The target is a DUF695 domain-containing protein from an unclassified Dyadobacter.

Target sequence: MQSEFYPFQADDTRLYFDFLSVSPEKTIRKAVIFTPLSARKMFNLALVDVRPDGSVCDKTISNNGDFEKIMATVFQCVARFFEYYPWAQVYLQANTPARNRLYRIIISKELSQIKKYYEIYGTNDSVTEPFEVEKEYHHYIIKFKRI

Starting antibody Fv, numbered sequentially along its heavy and light chains: VH: QVQLPESGPRLVKPSETLSLTCSVSGESITTFRRYNTWIRQHPGKGLEWIGNIDYLGGPSYSPSLKTRLTISIDTSKNQFYLRLNSATAADTAVYYCARDAELIDPSGNTAIRMGVWGQGTTVTVSS VL: DIVMTQSPLSLPVTPGEPASISCRSSQSLVFSNGLIALDWYLQKPGQSPQLLIYLASNRVSGVPDRFSGSGSGTYFTLKISRVEAEDVGVYYCMQDFTEPDTFGQGTKVEIK

Folding the sequences together gives this model.
Amino acid sequence: MQSEFYPFQADDTRLYFDFLSVSPEKTIRKAVIFTPLSARKMFNLALVDVRPDGSVCDKTISNNGDFEKIMATVFQCVARFFEYYPWAQVYLQANTPARNRLYRIIISKELSQIKKYYEIYGTNDSVTEPFEVEKEYHHYIIKFKRI
Amino acid sequence: QVQLPESGPRLVKPSETLSLTCSVSGESITTFRRYNTWIRQHPGKGLEWIGNIDYLGGPSYSPSLKTRLTISIDTSKNQFYLRLNSATAADTAVYYCARDAELIDPSGNTAIRMGVWGQGTTVTVSS
Amino acid sequence: DIVMTQSPLSLPVTPGEPASISCRSSQSLVFSNGLIALDWYLQKPGQSPQLLIYLASNRVSGVPDRFSGSGSGTYFTLKISRVEAEDVGVYYCMQDFTEPDTFGQGTKVEIK
């Protein structure tokens, strides 16, 4: 059974996705942004809050009790990204230790589902290896499993 | 510094498999974010991308060759390979291997682009 | 597939004079962050291709400053301000904005 996720919209390039995270107290506009890196065929994935003035914040983790629903939404955005860019690598690096720990927890929890369609790697000190539960990594690489 | 000698048979009979090896020296083939690429050039023609394999062993193939093509890596030998099944005369070409290199501009900004090329090897497919 | 079209295909030049090579892509090569997935290669006679200009406008270390790249969107230009005998060969543009990677047909620069 798939995890619940928010409805989202993509731009024509599928490099920008947005959705609304909703709680009884507030609504937060979120964006999932894929930005090409100077390394060939690699894109940075960022999850950001879009403030009312249009500015973005990537250092805050929403605590609406919906982090798992947000991450399920991000994985749906990743799926739509890979429909256009199946050859690409997605680079994911948290910009705070708290966010990095949350990414590790969610990836570990969902690893069997993720591995159905993706390869996921962690990198430490320039060594990249298949993701291992209970290991800490500086960043993560996601690739679509091609035939 | 980094060098990419190609090797393999120069003559291949029709219907047989064209097999080439690119040996990477001066850097580990698993160096982060490097792609390893095969390019060919038909006699008197321009350059054609065949496919690549990334530092994690993930291959990508040109759509026109995909059904006959395998690109693979052996990290213990620091080599990557091209296999093209069911060769025909249309596969006669100079075959190059190429590899990504880190480039640094005078301001210290870096990029990783396909900056290292082998010398090329001519493969003829003829009965 | 992105089609890369070069012009001219043959460019005879007199040493000391400028040369200009254009490359047109069938779709934009520019990402939203301004990154341009367009490189230029030179293949001198009897040699392997060598990377000359990367990401539209950056010279590889050791490439003379008489070479310059420019352009955005779907139109790109390589200029040689004063052609020298060592500049002869075939120039290729290449895109890696999307797979498959594709090259232009090549522009053969030769001395008149």
């Amino acid at each position: 059974m798939q995890s619940e996720f928010y409805p989202f919209q993509a731009d024509d390039t599928r490099l920008y996705f947005d959705f609304l995270s909703v709680s009884p107290e507030k609504t937060i506009r979120k964006a999932v942004i894929f930005t090409p890196l100077s390394a060939r065929k690699m894109f940075n994935l960022a999850l950001v809050d879009v403030r009312p003035d249009g500015s973005v914040c990537d250092k805050t983790i929403s605590n609406n009790g919906d982090f798992e629903k947000i991450m399920a939404t991000v994985f749906q955005c990743v799926a739509r990204f890979f429909e256009y860019y199946p050859w690409a690598q997605v680079y994911l690096q948290a910009n705070t230790p708290a966010r990095n720990r949350l990414y590790r927890i969610i990836i570990s929890k969902e690893l069997s589902q993720i591995k159905k369609y993706y390869e996921i790697y962690g990198t430490n000190d320039s060594v990249t290896e298949p993701f291992e539960v209970e290991k800490e990594y500086h960043h993560y690489i996601i690739k679509f499993k091609r035939i | 510094q980094v060098q990419l000698p190609e090797s393999g048979p120069r003559l291949v009979k029709p219907s047989e498999t064209l097999s080439l090896t690119c040996s990477v020296s001066g850097e580990s083939i698993t160096t982060f974010r490097r792609y390893n690429t095969w390019i060919r050039q038909h006699p008197g023609k321009g350059l054609e991308w065949i496919g690549n394999i990334d530092y994690l062993g993930g291959p990508s193939y040109s759509p026109s060759l995909k059904t006959r093509l395998t690109i693979s890596i052996d990290t213990s030998k620091n080599q990557f390979y091209l296999r093209l099944n069911s060769a025909t005369a249309a596969d006669t070409a100079v075959y190059y291997c190429a590899r990504d290199a880190e480039l640094i501009d005078p301001s210290g900004n870096t990029a990783i682009r396909m900056g290292v090329w082998g010398q090329g090897t001519t493969v003829t497919v003829s009965s | 597939d992105i089609v890369m079209t070069q012009s001219p295909l043959s460019l005879p030049v007199t040493p000391g004079e400028p040369a200009s090579i254009s490359c047109r892509s069938s779709q934009s090569l520019v990402f939203s962050n301004g990154l341009i997935a367009l490189d230029w290669y030179l293949q001198k006679p009897g040699q392997s291709p060598q990377l000359l200009i990367y990401l539209a406008s950056n010279r590889v270390s050791g490439v003379p400053d008489r070479f310059s790249g420019s352009g955005s969107g779907t139109y790109f230009t390589l200029k040689i301000s004063r052609v020298e005998a060592e500049d002869v060969g075939v120039y290729y543009c290449m895109q890696d904005f999307t797979e498959p990677d594709t090259f232009g047909q090549g522009t053969k620069v030769e001395i008149k």

All structures and binding effects described here are inferred by computation, not observed.

The first candidate combines heavy F32N and T37D. In the starting design, which serves as the reference, Phe32 rests against target Ile141 and Thr37 grazes target Arg40. The pair yields a binder predicted to be equivalent to the reference. Asn32 hydrogen-bonds to target Thr128 and the Ser126 backbone, while Asp37 forms a salt bridge with Arg40 and light Asp96 loses its own. These exchanges may cancel, and the reference stands.

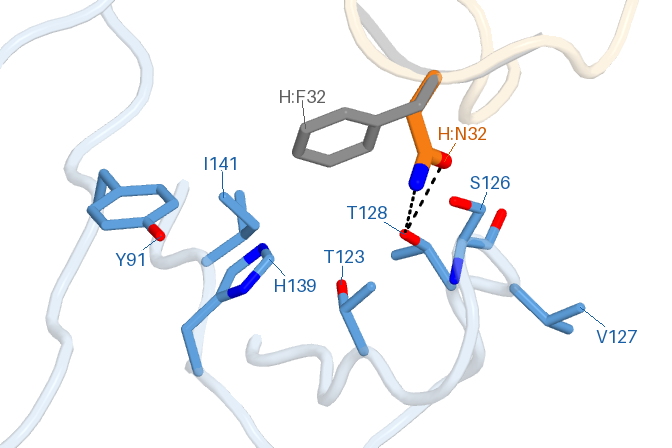
Heavy F32N near target Ser126, Thr128 and Ile141, with the old side chain gray, the new one orange and target residues blue. These views use one predicted model apiece and draw its polar contacts as dashes; the text follows the consensus of the predictions, so the two can differ.

Heavy F32Y and D54T alter the same phenylalanine and an aspartate that bonds to target Gln89 and Lys143. As a result, predicted affinity is neither gained nor lost, and neither substitution is kept. Tyr32 lies against target Tyr91, and Thr54 holds Gln89 but gives up the Lys143 salt bridge. A new hydrogen bond from the heavy Gly57 backbone to Lys143 may help compensate.

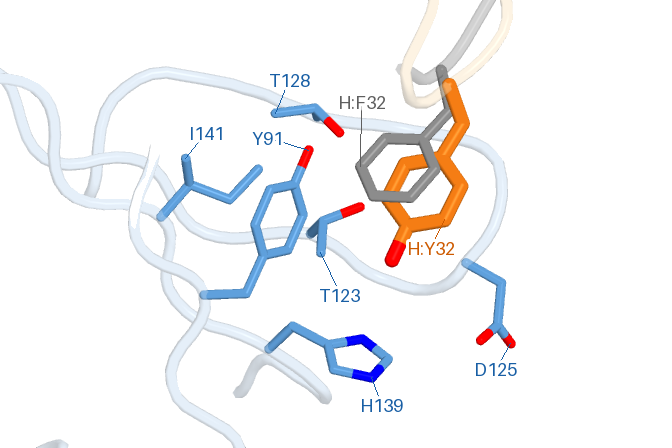
Heavy F32Y near target Tyr91 and Ile141.

Heavy L56M and D100N replace a leucine lying against target Tyr121 and Thr128 and an aspartate paired with target Arg40. Predicted affinity worsens greatly, and no reliable binding pose emerges. Removing a negative charge beside Arg40 is a plausible cause, but the two effects cannot be separated.

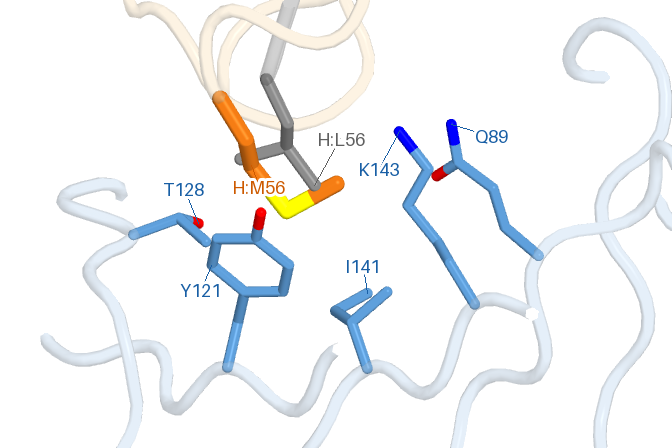
Heavy L56M near target Tyr121 and Thr128.

Light N33W changes an asparagine that nestles against target Thr35 and Pro36 and hydrogen-bonds to the Pro36 backbone. The variant is predicted to lose much of its affinity. Again the complex cannot be modelled with confidence, perhaps because the bulky indole does not fit so close to the target backbone.

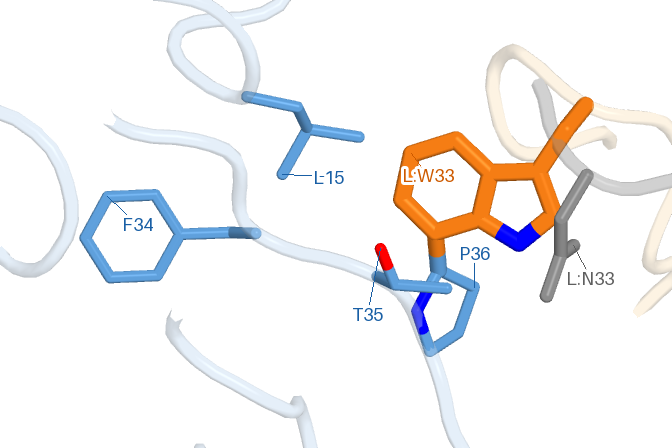
Light N33W near target Thr35 and Pro36.

Light F31Y and T98G concern a ring seated on target Leu15, Pro36 and Phe43 and a threonine brushing target Trp87. This variant is predicted to enhance affinity and becomes the reference. Tyr31 keeps the same hydrophobic partners, Gly98 lightly contacts target Lys41 and Trp87, and heavy Phe32 now reaches target Tyr91. The loops may settle more favorably, although neither substitution can be credited alone.

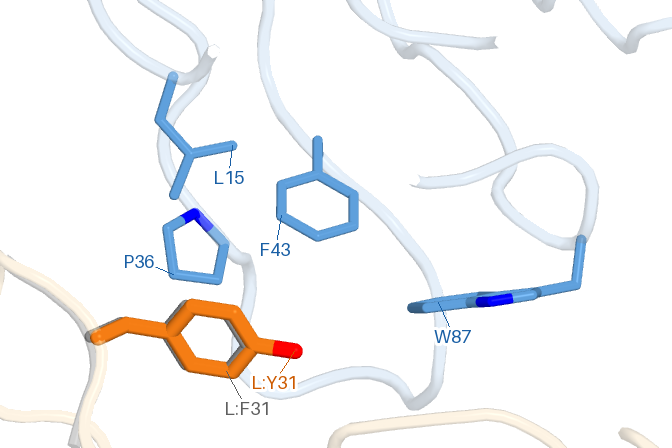
Light F31Y near target Leu15, Pro36 and Phe43.

Light F97L and E99D follow. Phe97 only skims target Trp87, whereas Glu99 lies against it and forms a salt bridge with target Arg146. Applied to the reference, the pair disfavors predicted binding and is dropped. Both new residues retain those interactions, so the contacts do not explain the decline.

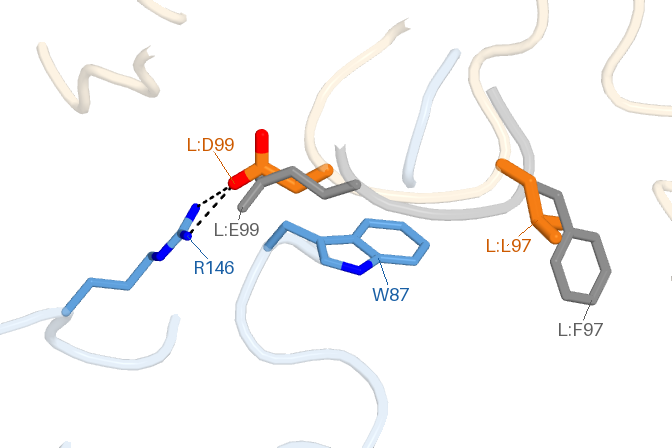
Light F97L and E99D near target Trp87 and Arg146.

Heavy Y35A removes a ring that leans on target Lys41 and hydrogen-bonds to target Gln89. It yields a binder with about the same computed affinity, leaving the reference unchanged. Ala35 has only marginal contact with target Arg40, and heavy Tyr55 also loses its bond to Gln89. These interactions apparently contribute little on balance.

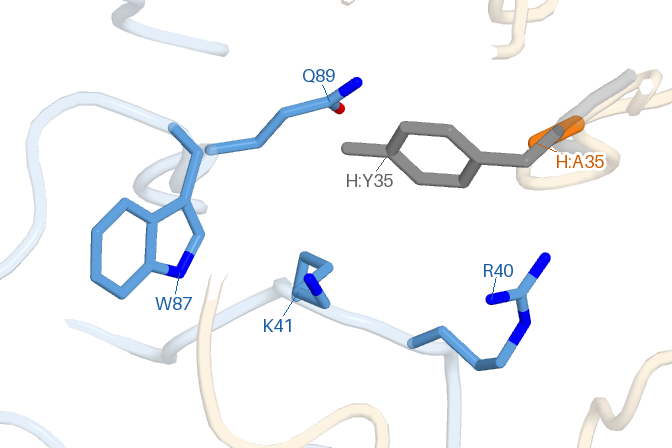
Heavy Y35A near target Arg40, Lys41 and Gln89.

Light E99Y returns to the glutamate that contacts target Trp87 and Arg146. Predicted affinity is lost as a result. Tyr99 still rests on Trp87 but cannot form the salt bridge. That probably contributes, although the earlier aspartate candidate suggests that charge alone may not suffice in this loop.

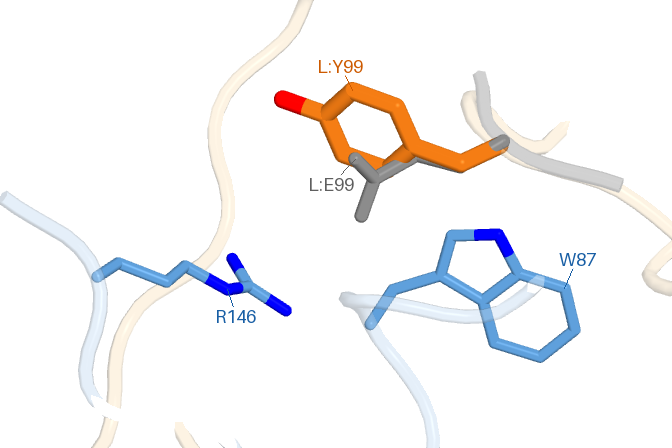
Light E99Y near target Trp87 and Arg146.

Heavy T37W and light D101S replace the threonine at the edge of target Arg40 and an aspartate paired with both Arg40 and Lys41. Modelled affinity worsens sharply. Trp37 presses against Arg40, Ser101 forms neither salt bridge, and heavy Arg113 ends up with its positive charge close to that of Arg40. Lost charge pairing, added bulk or both could be responsible.

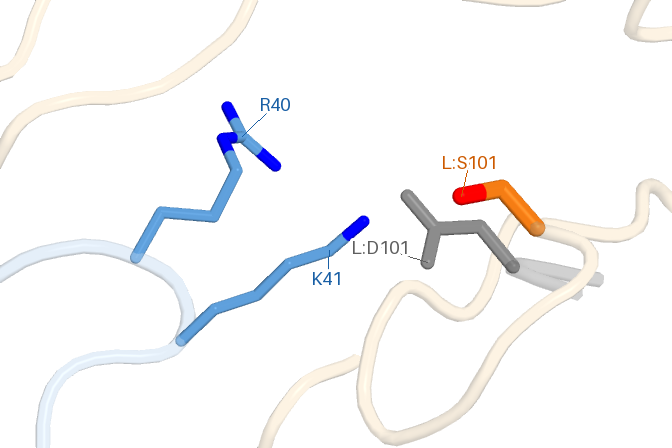
Light D101S near target Arg40 and Lys41.

Heavy R113P changes an arginine lying alongside target Arg40. The variant loses predicted affinity. Pro113 still contacts Arg40, but heavy Thr110 loses its backbone hydrogen bond to target Ser38, and heavy Ile112 no longer rests on target Ala39. Proline's rigid backbone probably distorts this stretch of CDR-H3.

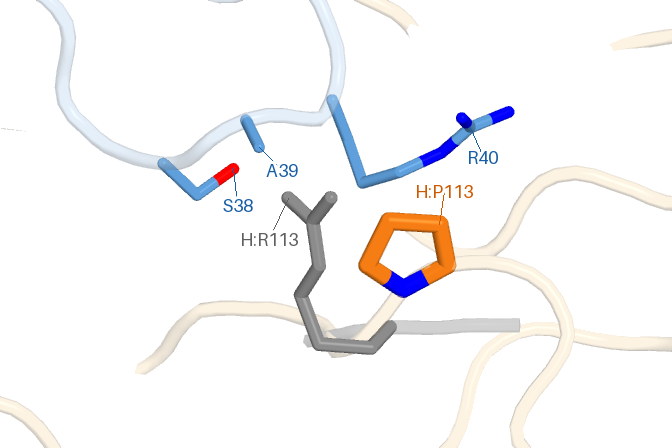
Heavy R113P near target Ser38, Ala39 and Arg40.

Heavy R33G removes a long side chain that covers target Ala39 and Met42. It is computed to be affinity-enhancing and is carried forward in the new reference. Gly33 itself makes little contact, but heavy Phe32 and Tyr55 close onto Met42, and heavy Ile112 onto target Ser38. The vacated space seems to let these neighbors fit better, outweighing losses such as the heavy Thr110 bond to Ser38.

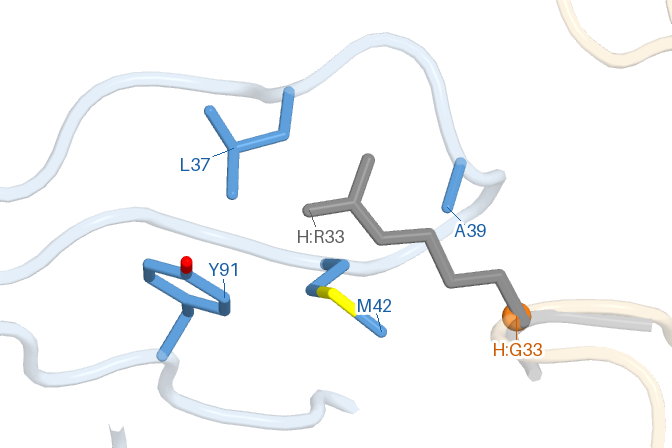
Heavy R33G near target Ala39 and Met42.

Heavy G33K and R113D alter that glycine, just within reach of target Ala39 and Met42, and the arginine beside target Arg40. Together they are predicted to disfavor binding. Asp113 gains a salt bridge with Arg40, but Lys33 covers Ala39 and Met42, and heavy Phe32 and Tyr55 lose Met42. Renewed crowding is a likely explanation, though the effect of Asp113 is not isolated.

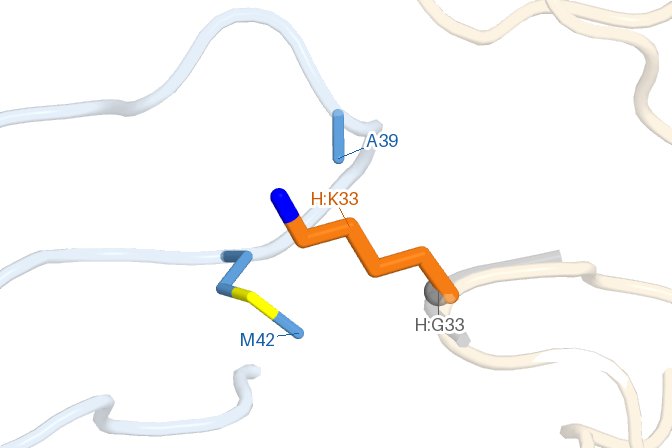
Heavy G33K near target Ala39 and Met42.

Heavy G33M, on its own, puts an uncharged side chain at the same lightly contacting position. It yields a binder predicted to be looser than the reference. Met33 reaches target Ala39, Met42 and Tyr91, yet heavy Phe32 loses Met42 and heavy Ile112 its packing on target Ser38. This points to size, more than positive charge, as the difficulty.

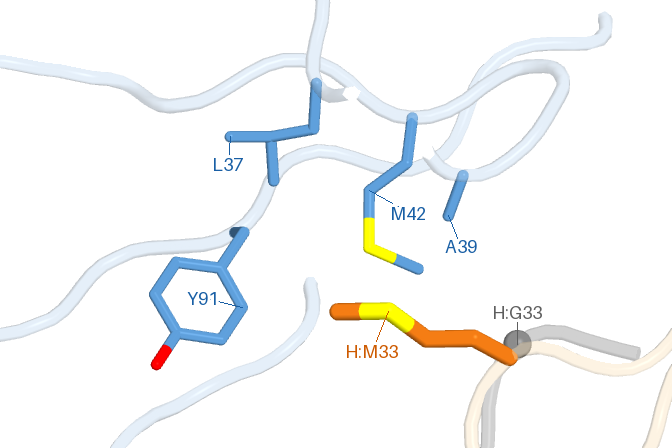
Heavy G33M near target Ala39, Met42 and Tyr91.

Heavy D54Y and L56R replace the aspartate bonded to target Gln89 and Lys143 and the leucine on target Tyr121 and Thr128. A large share of predicted affinity is lost. The pose shifts, leaving Tyr54 without a stable partner, Arg56 only grazing Thr128, and heavy Tyr55 detached from target Met42 and Gln89. Two larger residues may be more than this part of CDR-H2 can accommodate.

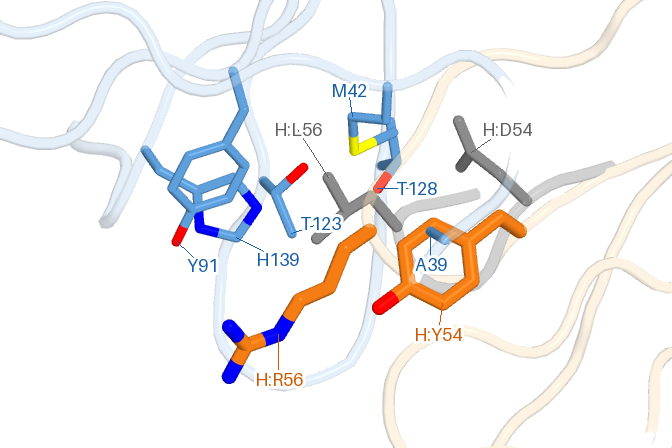
Heavy D54Y and L56R near target Tyr91, Thr123 and Thr128, with the old binder laid onto the new pose.

Heavy G33Y introduces a ring where glycine scarcely meets target Ala39 and Met42. Computed affinity worsens. Tyr33 covers both and hydrogen-bonds to target His139, but heavy Phe32 loses target Tyr91 and Ile141. Like the other large residues here, it appears to gain contacts at its neighbors' expense.

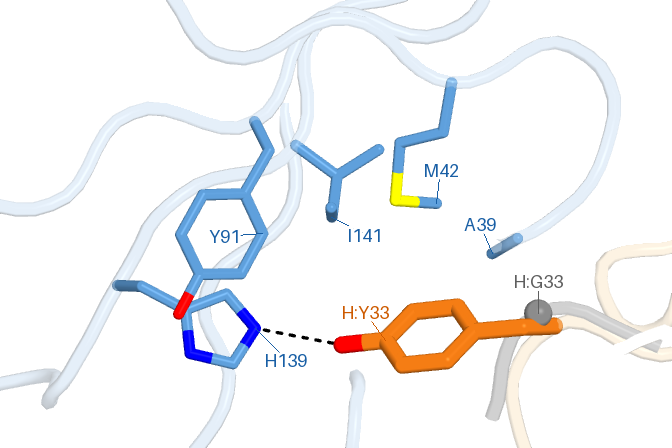
Heavy G33Y near target Ala39, Met42 and His139.

Heavy A111D changes an alanine at the fringe of target Ser38. The variant keeps its predicted affinity and is not adopted. Asp111 is just as peripheral, and its charge seems to find no partner.

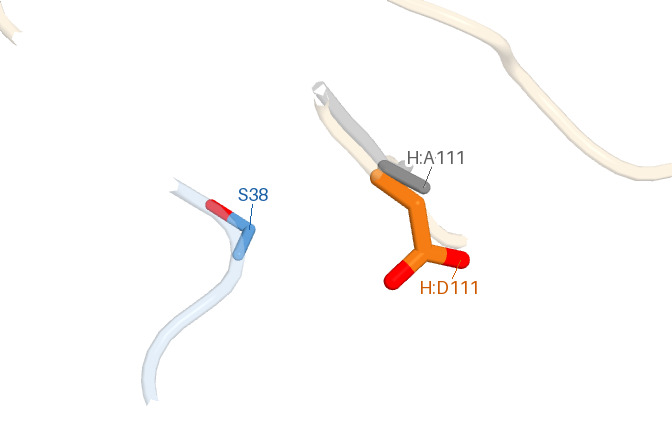
Heavy A111D near target Ser38.

Light G98Y replaces a glycine whose backbone, in the current reference, hydrogen-bonds to target Lys41. The variant is modelled as affinity-preserving, so the reference stands. Tyr98 loses that bond but lies against target Tyr84, Tyr85 and Trp87 and bonds to the Tyr84 backbone. The exchange appears even, suggesting that this position need not be small.

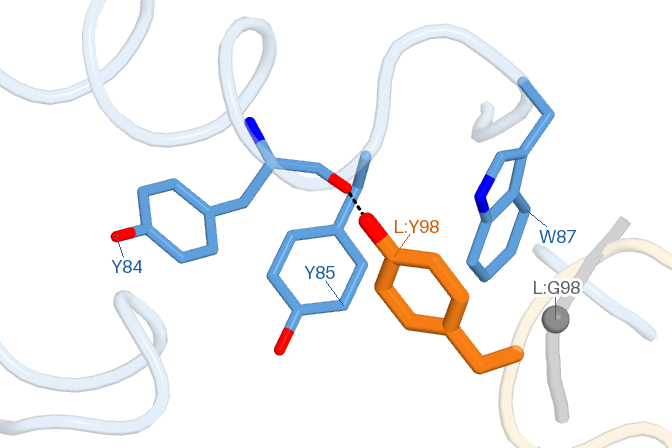
Light G98Y near target Tyr84, Tyr85 and Trp87.

The best design overall carries light F31Y, light T98G and heavy R33G. It has a confidently modelled interface and is predicted to bind far better than the starting antibody.

Final sequence: VH: QVQLPESGPRLVKPSETLSLTCSVSGESITTFGRYNTWIRQHPGKGLEWIGNIDYLGGPSYSPSLKTRLTISIDTSKNQFYLRLNSATAADTAVYYCARDAELIDPSGNTAIRMGVWGQGTTVTVSS VL: DIVMTQSPLSLPVTPGEPASISCRSSQSLVYSNGLIALDWYLQKPGQSPQLLIYLASNRVSGVPDRFSGSGSGTYFTLKISRVEAEDVGVYYCMQDFGEPDTFGQGTKVEIK

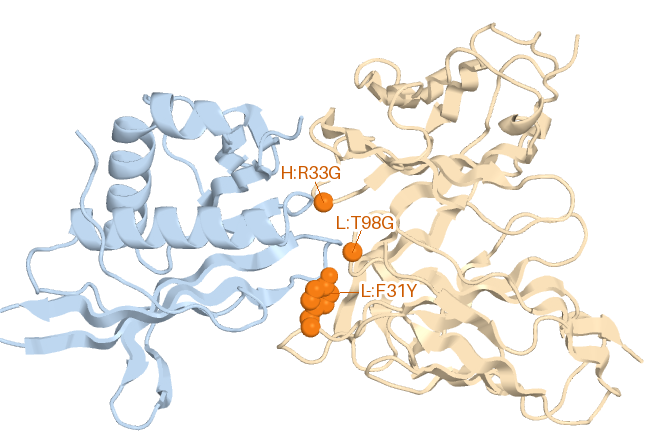
The whole final complex, with the target pale blue, the binder pale orange and the side chains that differ from the start as orange spheres.

The predictions favor a binder that surrounds target Arg40 and Lys41 with acidic side chains, supplied here by heavy Asp100 and light Asp96 and Asp101, and that meets target Trp87 and Arg146 with light Glu99. Hydrophobic surfaces are covered by an aromatic ring at light 31, on target Pro36 and Phe43, and by heavy Leu56, on target Tyr121 and Thr128. Glycine is preferred at heavy 33, apparently because it lets heavy Phe32 and Tyr55 reach target Met42. Light Asn33 and the unaltered CDR-H3 backbone suit the stretch from target Pro36 to Ala39, while heavy 35 and 111 and light 98 tolerate the changes tried.

The predictions argue against large residues at heavy 33, tryptophan at light 33, tyrosine at light 99 and proline at heavy 113. Evidence from paired substitutions also cautions against neutralizing heavy Asp100 or light Asp101, or enlarging heavy 54 and 56 together. An added contact seems worth having only if it leaves the neighboring residues well seated.